# Fitting an antibody Fv to anti-sigma F factor

The surface that this antibody Fv covered on anti-sigma F factor, a protein from Bacillota, was mostly helical. It combined charged and polar side chains with a hydrophobic patch and a neighbouring loop. All structures and changes in binding described here came from computation, not measurement.

Target sequence: MDNFMELKVNAVAENEAFVRNTVAAFCAEADPSAEMIGDIKTAVSEAISNCIVHAYKNKGGVAVIKATLSGGAVHIEITDNGGGIADIEKAREAYFTTDAAGERAGIGFTIMEAFMDELRVENNAAGGLSVFMDKKLA

Starting Fv: VH: DVHLQESGPGLVKPSQSLSLTCYVTGYSITGGYELTWIRQFPGNKLEWMGYIDSVGYAEYNPSLKNRISITRDTSKNQFFLKLNSVTAEDTASYYCAASKSTLMGVFDYWGQGTTLTVSS VL: QIVLTQSPAIMSASPGEKVTLTCSASSTVNKYILYWYQQKPGSSPKLWIYSTSNLASGVPARFSGSGSGTSYSLTISSLEAEDGASYFCHQYRGNYATFGGGTKLEIK

Predicted starting complex, target first:
Amino acid sequence: MDNFMELKVNAVAENEAFVRNTVAAFCAEADPSAEMIGDIKTAVSEAISNCIVHAYKNKGGVAVIKATLSGGAVHIEITDNGGGIADIEKAREAYFTTDAAGERAGIGFTIMEAFMDELRVENNAAGGLSVFMDKKLA
Amino acid sequence: DVHLQESGPGLVKPSQSLSLTCYVTGYSITGGYELTWIRQFPGNKLEWMGYIDSVGYAEYNPSLKNRISITRDTSKNQFFLKLNSVTAEDTASYYCAASKSTLMGVFDYWGQGTTLTVSS
Amino acid sequence: QIVLTQSPAIMSASPGEKVTLTCSASSTVNKYILYWYQQKPGSSPKLWIYSTSNLASGVPARFSGSGSGTSYSLTISSLEAEDGASYFCHQYRGNYATFGGGTKLEIK
Repeated sequence: MDNFMELKVNAVAENEAFVRNTVAAFCAEADPSAEMIGDIKTAVSEAISNCIVHAYKNKGGVAVIKATLSGGAVHIEITDNGGGIADIEKAREAYFTTDAAGERAGIGFTIMEAFMDELRVENNAAGGLSVFMDKKLA
Repeated sequence: DVHLQESGPGLVKPSQSLSLTCYVTGYSITGGYELTWIRQFPGNKLEWMGYIDSVGYAEYNPSLKNRISITRDTSKNQFFLKLNSVTAEDTASYYCAASKSTLMGVFDYWGQGTTLTVSS
Repeated sequence: QIVLTQSPAIMSASPGEKVTLTCSASSTVNKYILYWYQQKPGSSPKLWIYSTSNLASGVPARFSGSGSGTSYSLTISSLEAEDGASYFCHQYRGNYATFGGGTKLEIK
């Protein structure tokens, strides 16, 4: 059975675990392995951390998390209303975006690509960034 | 500065429960990341026991799942380990640890450890 | 459950030598959740290398890490006396972490 969810949160560090655990609980319906759940949690944590740190500079702002279960796969979209990224192709290069905010803040899109089957990143019409991630669960 | 300190009884009899407290300063257990218990046996082998996250969700090592509980008291900024039905094989140094990032399973900050002996 | 094997359990080397420590996994691990810890006698472990190849804060540049799949290594390009310690690899997959048995590096 197909399913969907949408979550709107304040993008602050206090909500990072809430977001990843909510998406993980949503995915549990498809009976994924513990490995797959761990991978999804890691990727979602990185994507929401980008909203918190890069989009909103730790000052908070709206993040929208959409997830769909369809055809034995999960499709996740995480959207912010921050300033987007001027050169997405450069930002997707390994290790490019992680150095300015601290020791390990945002290993960038490399982590999301490593844990998910597909990653797509777009500037959205509201001026922020939308991140799309897909993973086969069965 | 982040500081973690384990505290416990030092000695526990077989079949009893061990209970440990991790005292945390410089790190908010509700505003941070994973809070973990790890033990080190005689002979230096390390074993991950489980974690509790900033919203109170816990996961445990499957080999311990029927005996372990990790909990917290957010008003005191402390988290706890309870291990039931202990045997001599549970004799170890017990560490609490905390993560500073979303990267799962990383242990950035460690307490100094406390030795717990199971003996009659 | 993934078993991480570190051999040998004890290794000796002289200052200035290049040292490579190995960590072998029983099945494929995700290299971004493969970590190394350093532990000196009487102290707790310290995160040394994260995500296979990234040095933790304060780790000297002579250390490096590499690997993928089932085979990972930690390399010290020129050993210093302060590097004598036990080194543990560690992976986190399936919401379950495992540690290697460790390699004790002794300075001659």

Numbering runs sequentially along each chain and follows no antibody scheme. Binder residues are marked VH or VL. Each variant was built on the baseline, the best design up to that point, and compared with it.

In the starting model, VH CDR-H2 lay against target A17, R20 and N21, while CDR-H3 reached toward target S45 and the loop carrying E103 and R104. VL CDR-L1 covered the patch formed by target T110, I111, A114 and F115.

## The target loop and the helix at its N-terminal end

With VL S51T, the complex seemed about as tightly bound in the model, and the baseline was kept. This CDR-L2 serine only grazed target I107, and threonine did the same. The extra methyl group apparently found little to bury.

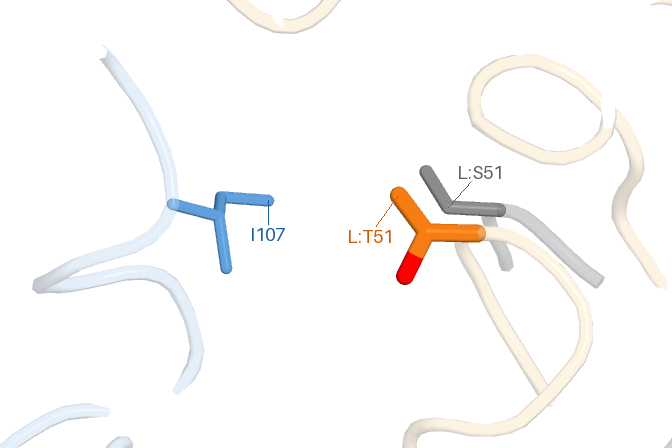
VL S51T beside target I107, with the old side chain in gray, the new one in orange and target residues in blue. Only one of the repeated predictions is pictured each time, with dashes for its possible hydrogen bonds; some don't hold up in repeat predictions, and the text doesn't count them.

Introduced together, VH Y57S and VH T102R produced a large loss in predicted binding and were dropped. VH Y57 in CDR-H2 had rested on target N21, and VH T102 in CDR-H3 on target E16 and S45. The variant could not be placed reliably on the target, so its contacts were unknown. Removing an aromatic ring could have cost packing, and a long arginine could have crowded the threonine's site, but the two effects were not separated.

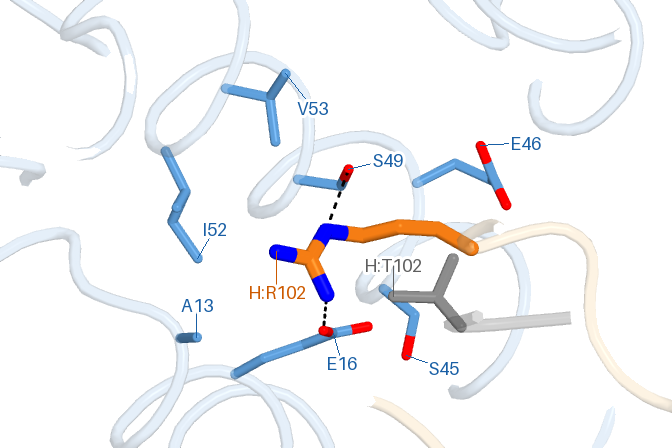
VH T102R among target residues including E16, S45, E46 and S49.

The VH G31E variant was compared with the baseline, and its predicted binding was judged worse, so glycine stayed. This CDR-H1 position had lain at the fringe of target A13 and E14. The glutamate variant gave no dependable model of the complex. Repulsion from target E14 was one possibility, and a need for glycine's small size or flexibility was another.

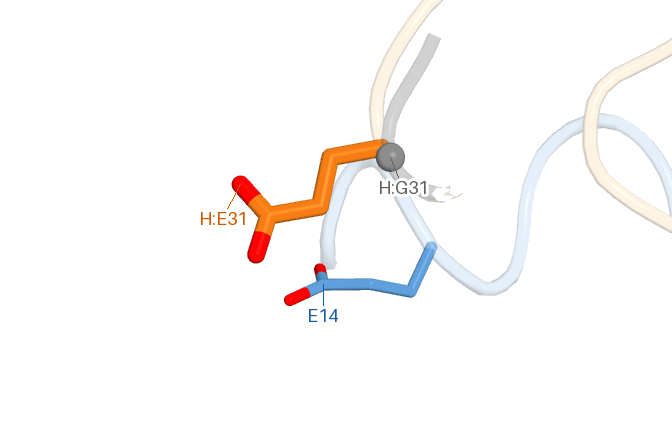
VH G31E near target E14.

## The hydrophobic patch around target F115

VL N30F, compared with the baseline, produced roughly equivalent predicted binding and was not adopted. The CDR-L1 asparagine had contacted target F115, whereas phenylalanine spread over I111 and A114 as well, as suits a nonpolar ring on a nonpolar surface. Elsewhere, VL Y50 and VL S57 gained contacts with target E103, but VH Y57 left target N21 and VH T102 left target S45. The gains and losses may have cancelled.

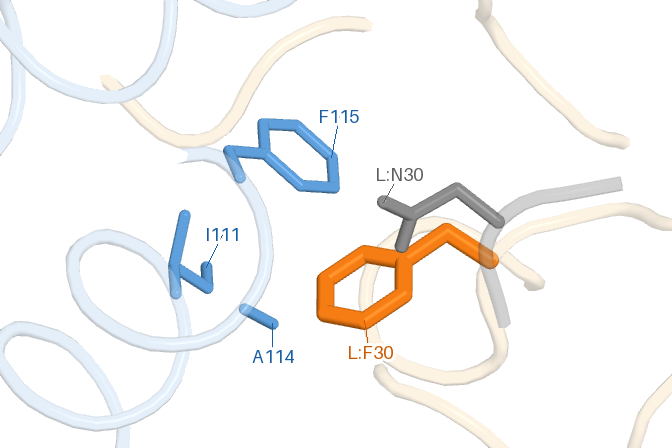
VL N30F with target I111, A114 and F115.

For VH V106A with VL Y32N, predicted affinity went sharply down, and both mutations were discarded. VH V106 in CDR-H3 had leaned on target R104, while VL Y32 in CDR-L1 had covered target T110, I111 and A114. No trustworthy bound arrangement emerged. Both mutations shrank a packing side chain, which plausibly weakened the interface, though neither could be blamed alone.

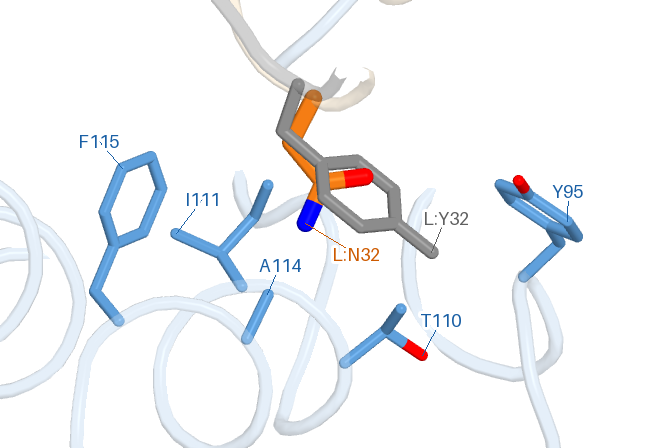
VL Y32N, laid onto the earlier design's pose, with target Y95, T110, I111, A114 and F115.

## The contacts around target R20 and R104

The VH E34D variant's affinity probably rose above the baseline's, according to the prediction, and it became the new baseline. The CDR-H1 glutamate had made only marginal contact with target R20, but aspartate formed a salt bridge with it. Both residues carry the same charge, so the benefit likely came from geometry: a side chain shorter by one methylene placed its carboxylate where the arginine could use it.

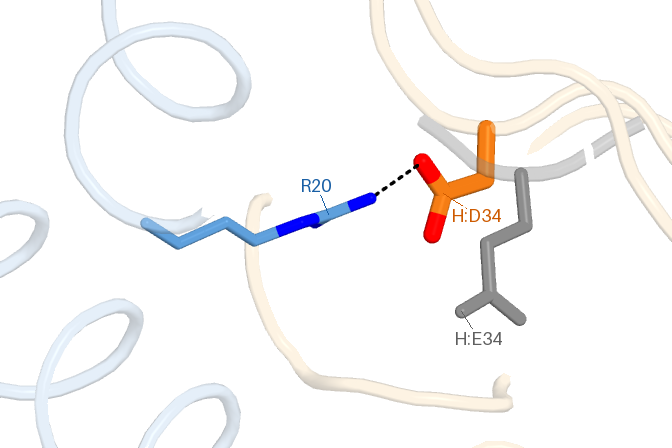
VH E34D next to target R20.

With VH G32S and VH D108V, the modelled complex seemed more loosely bound, and the pair was set aside. In CDR-H1, serine pressed against target A13, which glycine had only brushed. In CDR-H3, valine gave up the aspartate's salt bridge to target R104 and merely skimmed target A101. The Fv shifted, losing the contacts of VH T102 with target E16, VL N30 with target F115 and VL Y50 with target R104. The broken salt bridge, the added bulk near A13, or both may have been responsible.

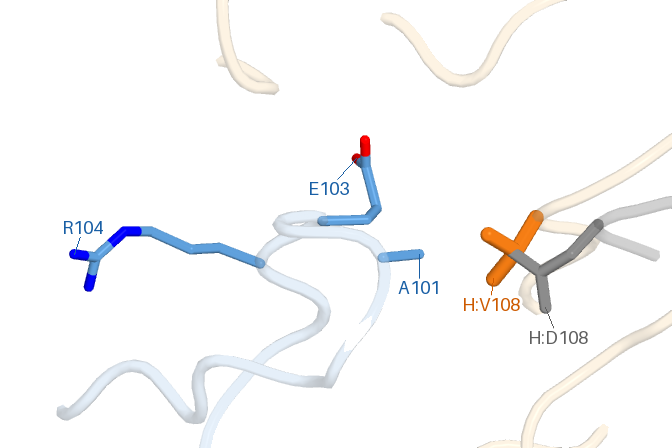
VH D108V with target A101, E103 and R104.

Introduced into the baseline, VH D53E and VL R93N caused a steep loss in predicted binding, and neither was kept. VH D53 in CDR-H2 had packed against target A17, formed a salt bridge with R20 and hydrogen-bonded to N21. VL R93 in CDR-L3 had paired with target E35 and D39. The variant's position on the target was too uncertain to interpret. A longer acid might have overshot its partners, while asparagine lacked the charge needed to replace arginine.

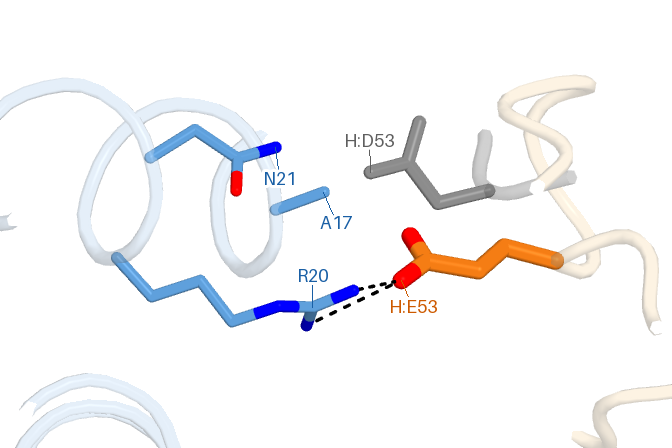
VH D53E with target A17, R20 and N21.

A variant carrying VH D34A and VL N30M was judged worse in predicted binding, leaving the baseline unchanged. Alanine lost the salt bridge to target R20 and found no stable contact in its place. Methionine kept contact with target F115 and added A114. The missing salt bridge was the likelier cause, given the earlier result at VH 34, although methionine was never tested alone.

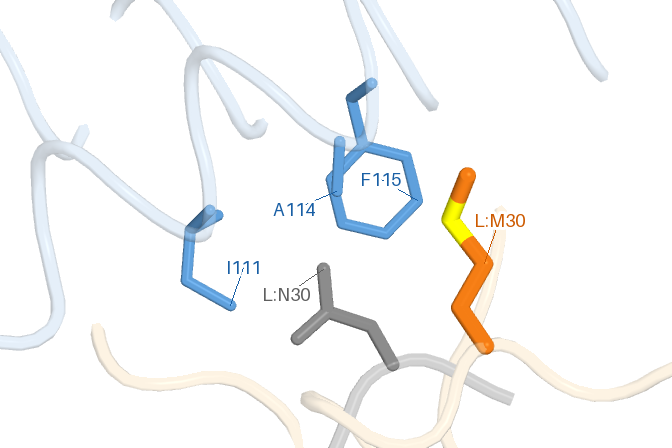
VL N30M with target I111, A114 and F115.

VH T30S with VH D53E produced much looser predicted binding than the baseline, and both were rejected. The CDR-H1 threonine had only skirted target E14, whereas VH D53 had engaged target A17, R20 and N21. Again, no reliable complex was obtained. VH D53E had now appeared in two severe losses with different partner mutations. That suggested, without isolating the effect, that this site needed aspartate's shorter reach.

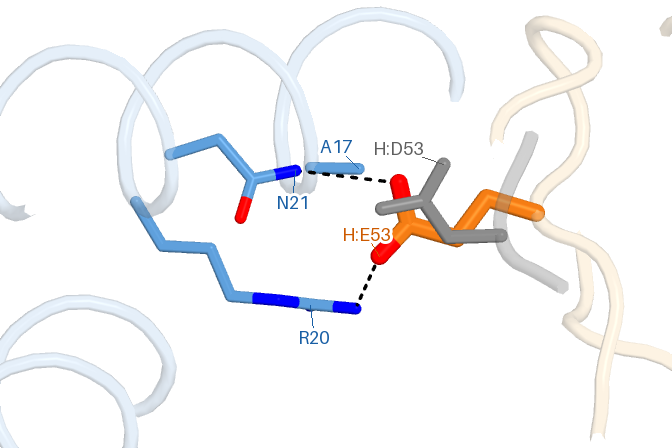
VH D53E shown against target A17, R20 and N21.

## CDR-L1 and the VH loops along the target's first helix

For VL N30F, now tried in the baseline carrying VH D34, predicted affinity went up, and the mutation was carried forward. Where asparagine had contacted only target F115, the ring covered T110, I111, A114 and F115. VH T102 lost its contact with target E16. Broader burial of the patch probably supplied the gain, though the contacts did not fully explain why the same mutation had been neutral before. A mutation's predicted value could evidently depend on its background.

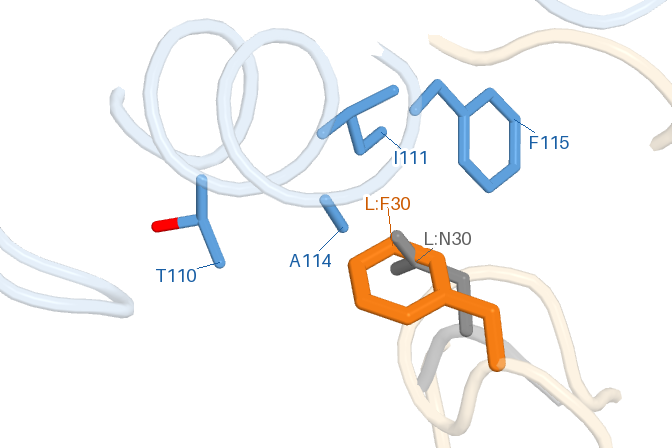
VL N30F with target T110, I111, A114 and F115.

The affinity of the variant with VH G31N and VH E59W probably sank far below the baseline's in the prediction, and it went no further. Asparagine lost even glycine's faint contact with target A13 and E14. In CDR-H2, tryptophan replaced a salt bridge to target K41 with a glancing touch. VH D53 also lost its salt bridge to target R20, VH V55 left target F18, and VH Y57 left target N21. The bulky ring may have dislodged CDR-H2, but the glycine replacement could also have contributed.

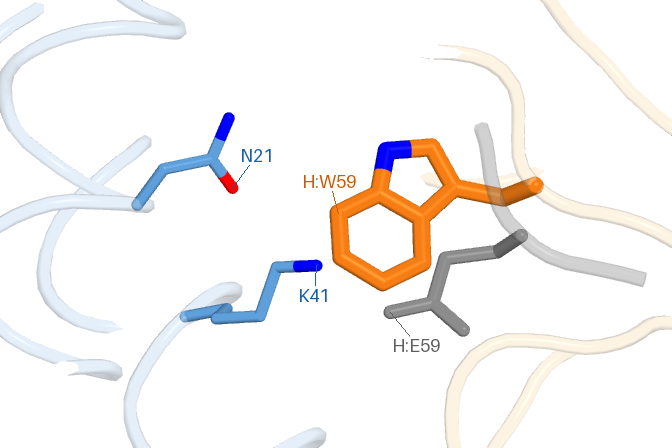
VH E59W with target N21 and K41.

With VH G32V, the complex seemed more loosely bound in the model, so glycine was retained. It had made slight contact with target A13 and E16. Valine packed against A13, and VH L103 gained a contact with target I107, so the contacts did not explain the loss. Since serine here had also been part of a weaker variant, CDR-H1 may have needed glycine's backbone freedom.

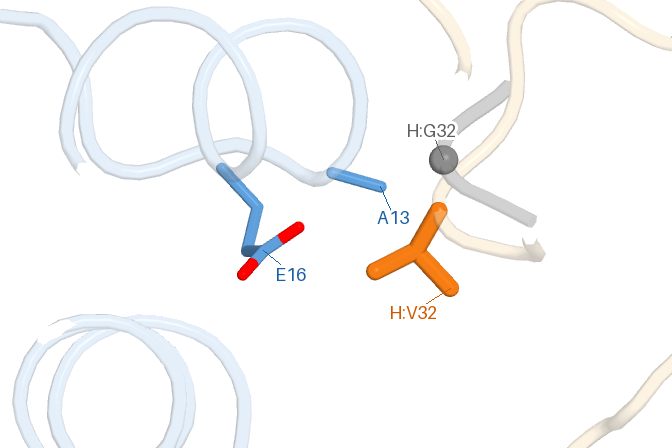
VH G32V near target A13 and E16.

Introduced into the baseline, VH V55L brought a loss in predicted binding and was not kept. Leucine sat on target A17 and F18, just as valine had in CDR-H2. VH K100 gained a salt bridge to target E103, but VH Y57 came off target N21 and VL F30 came off target T110. The larger side chain may have nudged the Fv out of a close fit without covering anything new.

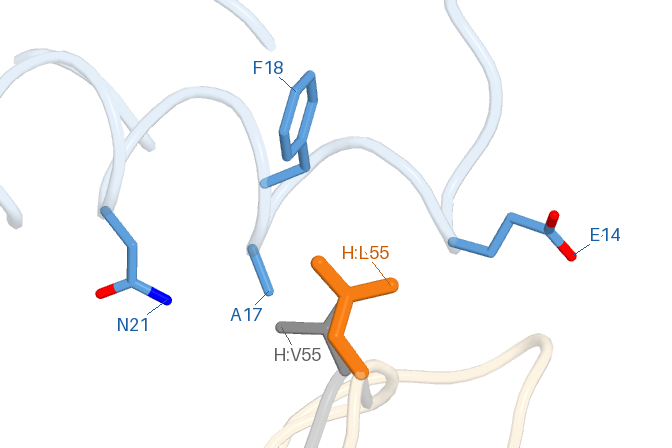
VH V55L with target E14, A17, F18 and N21.

The VL F30R variant was judged worse in predicted binding, and phenylalanine remained. Arginine formed a salt bridge with target D39 and a hydrogen bond to the backbone of A114, while still packing against A114 and F115. However, it abandoned target T110 and I111, and VL Y32 lost its contact with target Y95. The new polar interactions, which carry a cost in shed water, apparently did not repay the lost nonpolar burial.

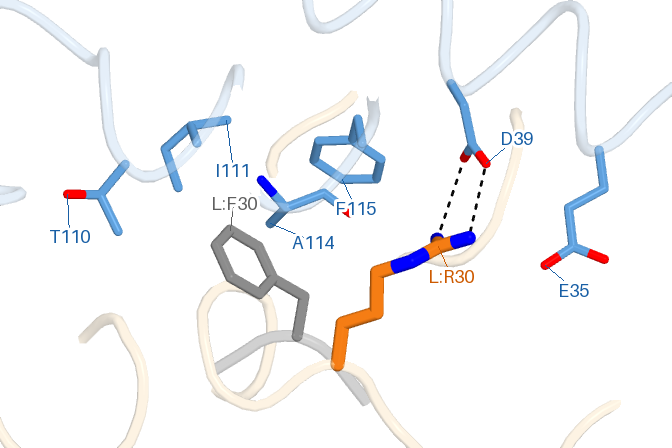
VL F30R with target residues including D39, T110, I111, A114 and F115.

## The loop at target E103 and R104

VH S101G with VL Y50L, compared with the baseline, produced tighter predicted binding, and both mutations were adopted. The CDR-H3 serine had been lightly touching target S45 and S49, while glycine lay just within reach of target R104. At the framework position VL 50, leucine packed against R104 as tyrosine had. VL F30 lost its contact with target F115, and VL R93 lost its salt bridge to target E35. These contacts did not account for the gain. Smaller side chains may have let the loop settle more comfortably, but neither mutation could be credited alone.

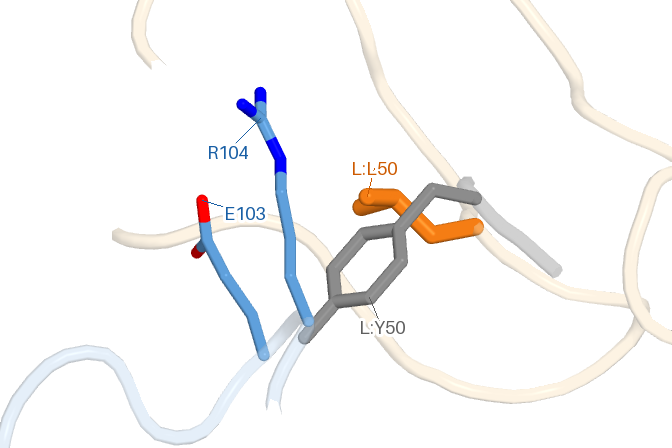
VL Y50L with target E103 and R104.

For VL L55V, predicted affinity stayed about level, and the baseline stood. The CDR-L2 leucine had only grazed target E103, and valine made no lasting contact. VH Y51 gained a hydrogen bond to target K41, with no evident net benefit. The position was probably too peripheral for this trimming to matter.

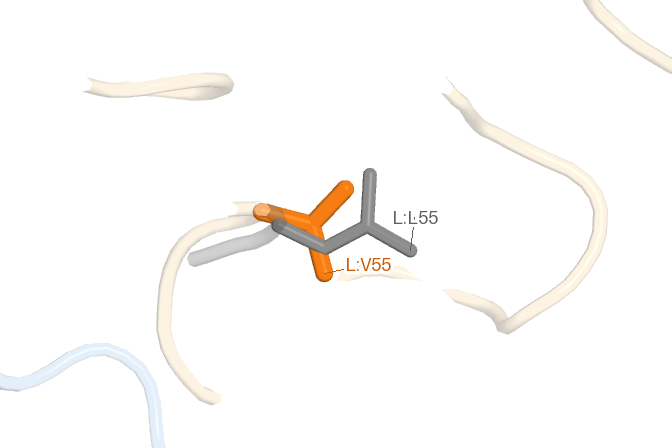
VL L55V, with no target residue close enough to be drawn.

## The interface as a whole

The best design carried VH E34D, VH S101G, VL N30F and VL Y50L. It was predicted to bind far better than the starting Fv, and its interface was modelled with confidence.

Final Fv: VH: DVHLQESGPGLVKPSQSLSLTCYVTGYSITGGYDLTWIRQFPGNKLEWMGYIDSVGYAEYNPSLKNRISITRDTSKNQFFLKLNSVTAEDTASYYCAASKGTLMGVFDYWGQGTTLTVSS VL: QIVLTQSPAIMSASPGEKVTLTCSASSTVFKYILYWYQQKPGSSPKLWILSTSNLASGVPARFSGSGSGTSYSLTISSLEAEDGASYFCHQYRGNYATFGGGTKLEIK

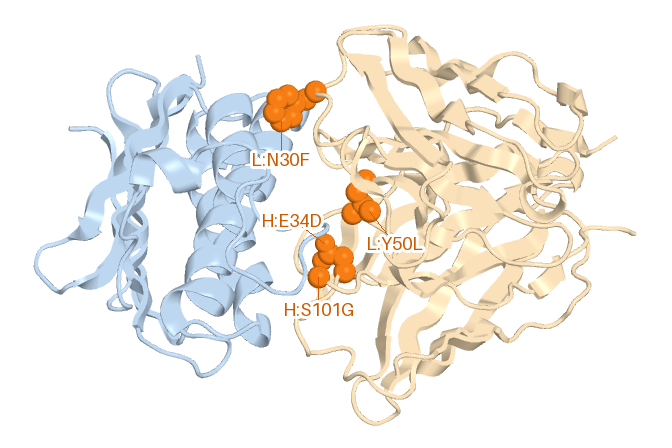
The final complex, with the target in pale blue, the binder in pale orange and the side chains that differ from the start as orange spheres.

The predictions favored acids of the right length opposite the target's basic residues. Aspartates at VH 34 and VH 53 met target R20, VH E59 met target K41, and VH D108 met target R104. In the opposite polarity, VL R93 paired with target D39. The evidence was clearest at VH 34, since the others were changed only in double mutants.

On the hydrophobic patch, the predictions favored aromatic cover. VL F30 lay over target T110, I111 and A114, VL Y32 bridged target T110 and the loop residues A94 and Y95, and VL I33 contacted target F115. Compact nonpolar residues served elsewhere, with VH V55 on target A17 and F18 and VL L50 on target R104.

The predictions argued against replacing the glycines at VH 31 and VH 32, enlarging VH V55, or trading the ring at VL 30 for a charge. Variants that lengthened VH D53 or removed established salt bridges also fared poorly. Overall, they favored precisely placed charges and broad aromatic packing, without extra bulk along the target's first helix.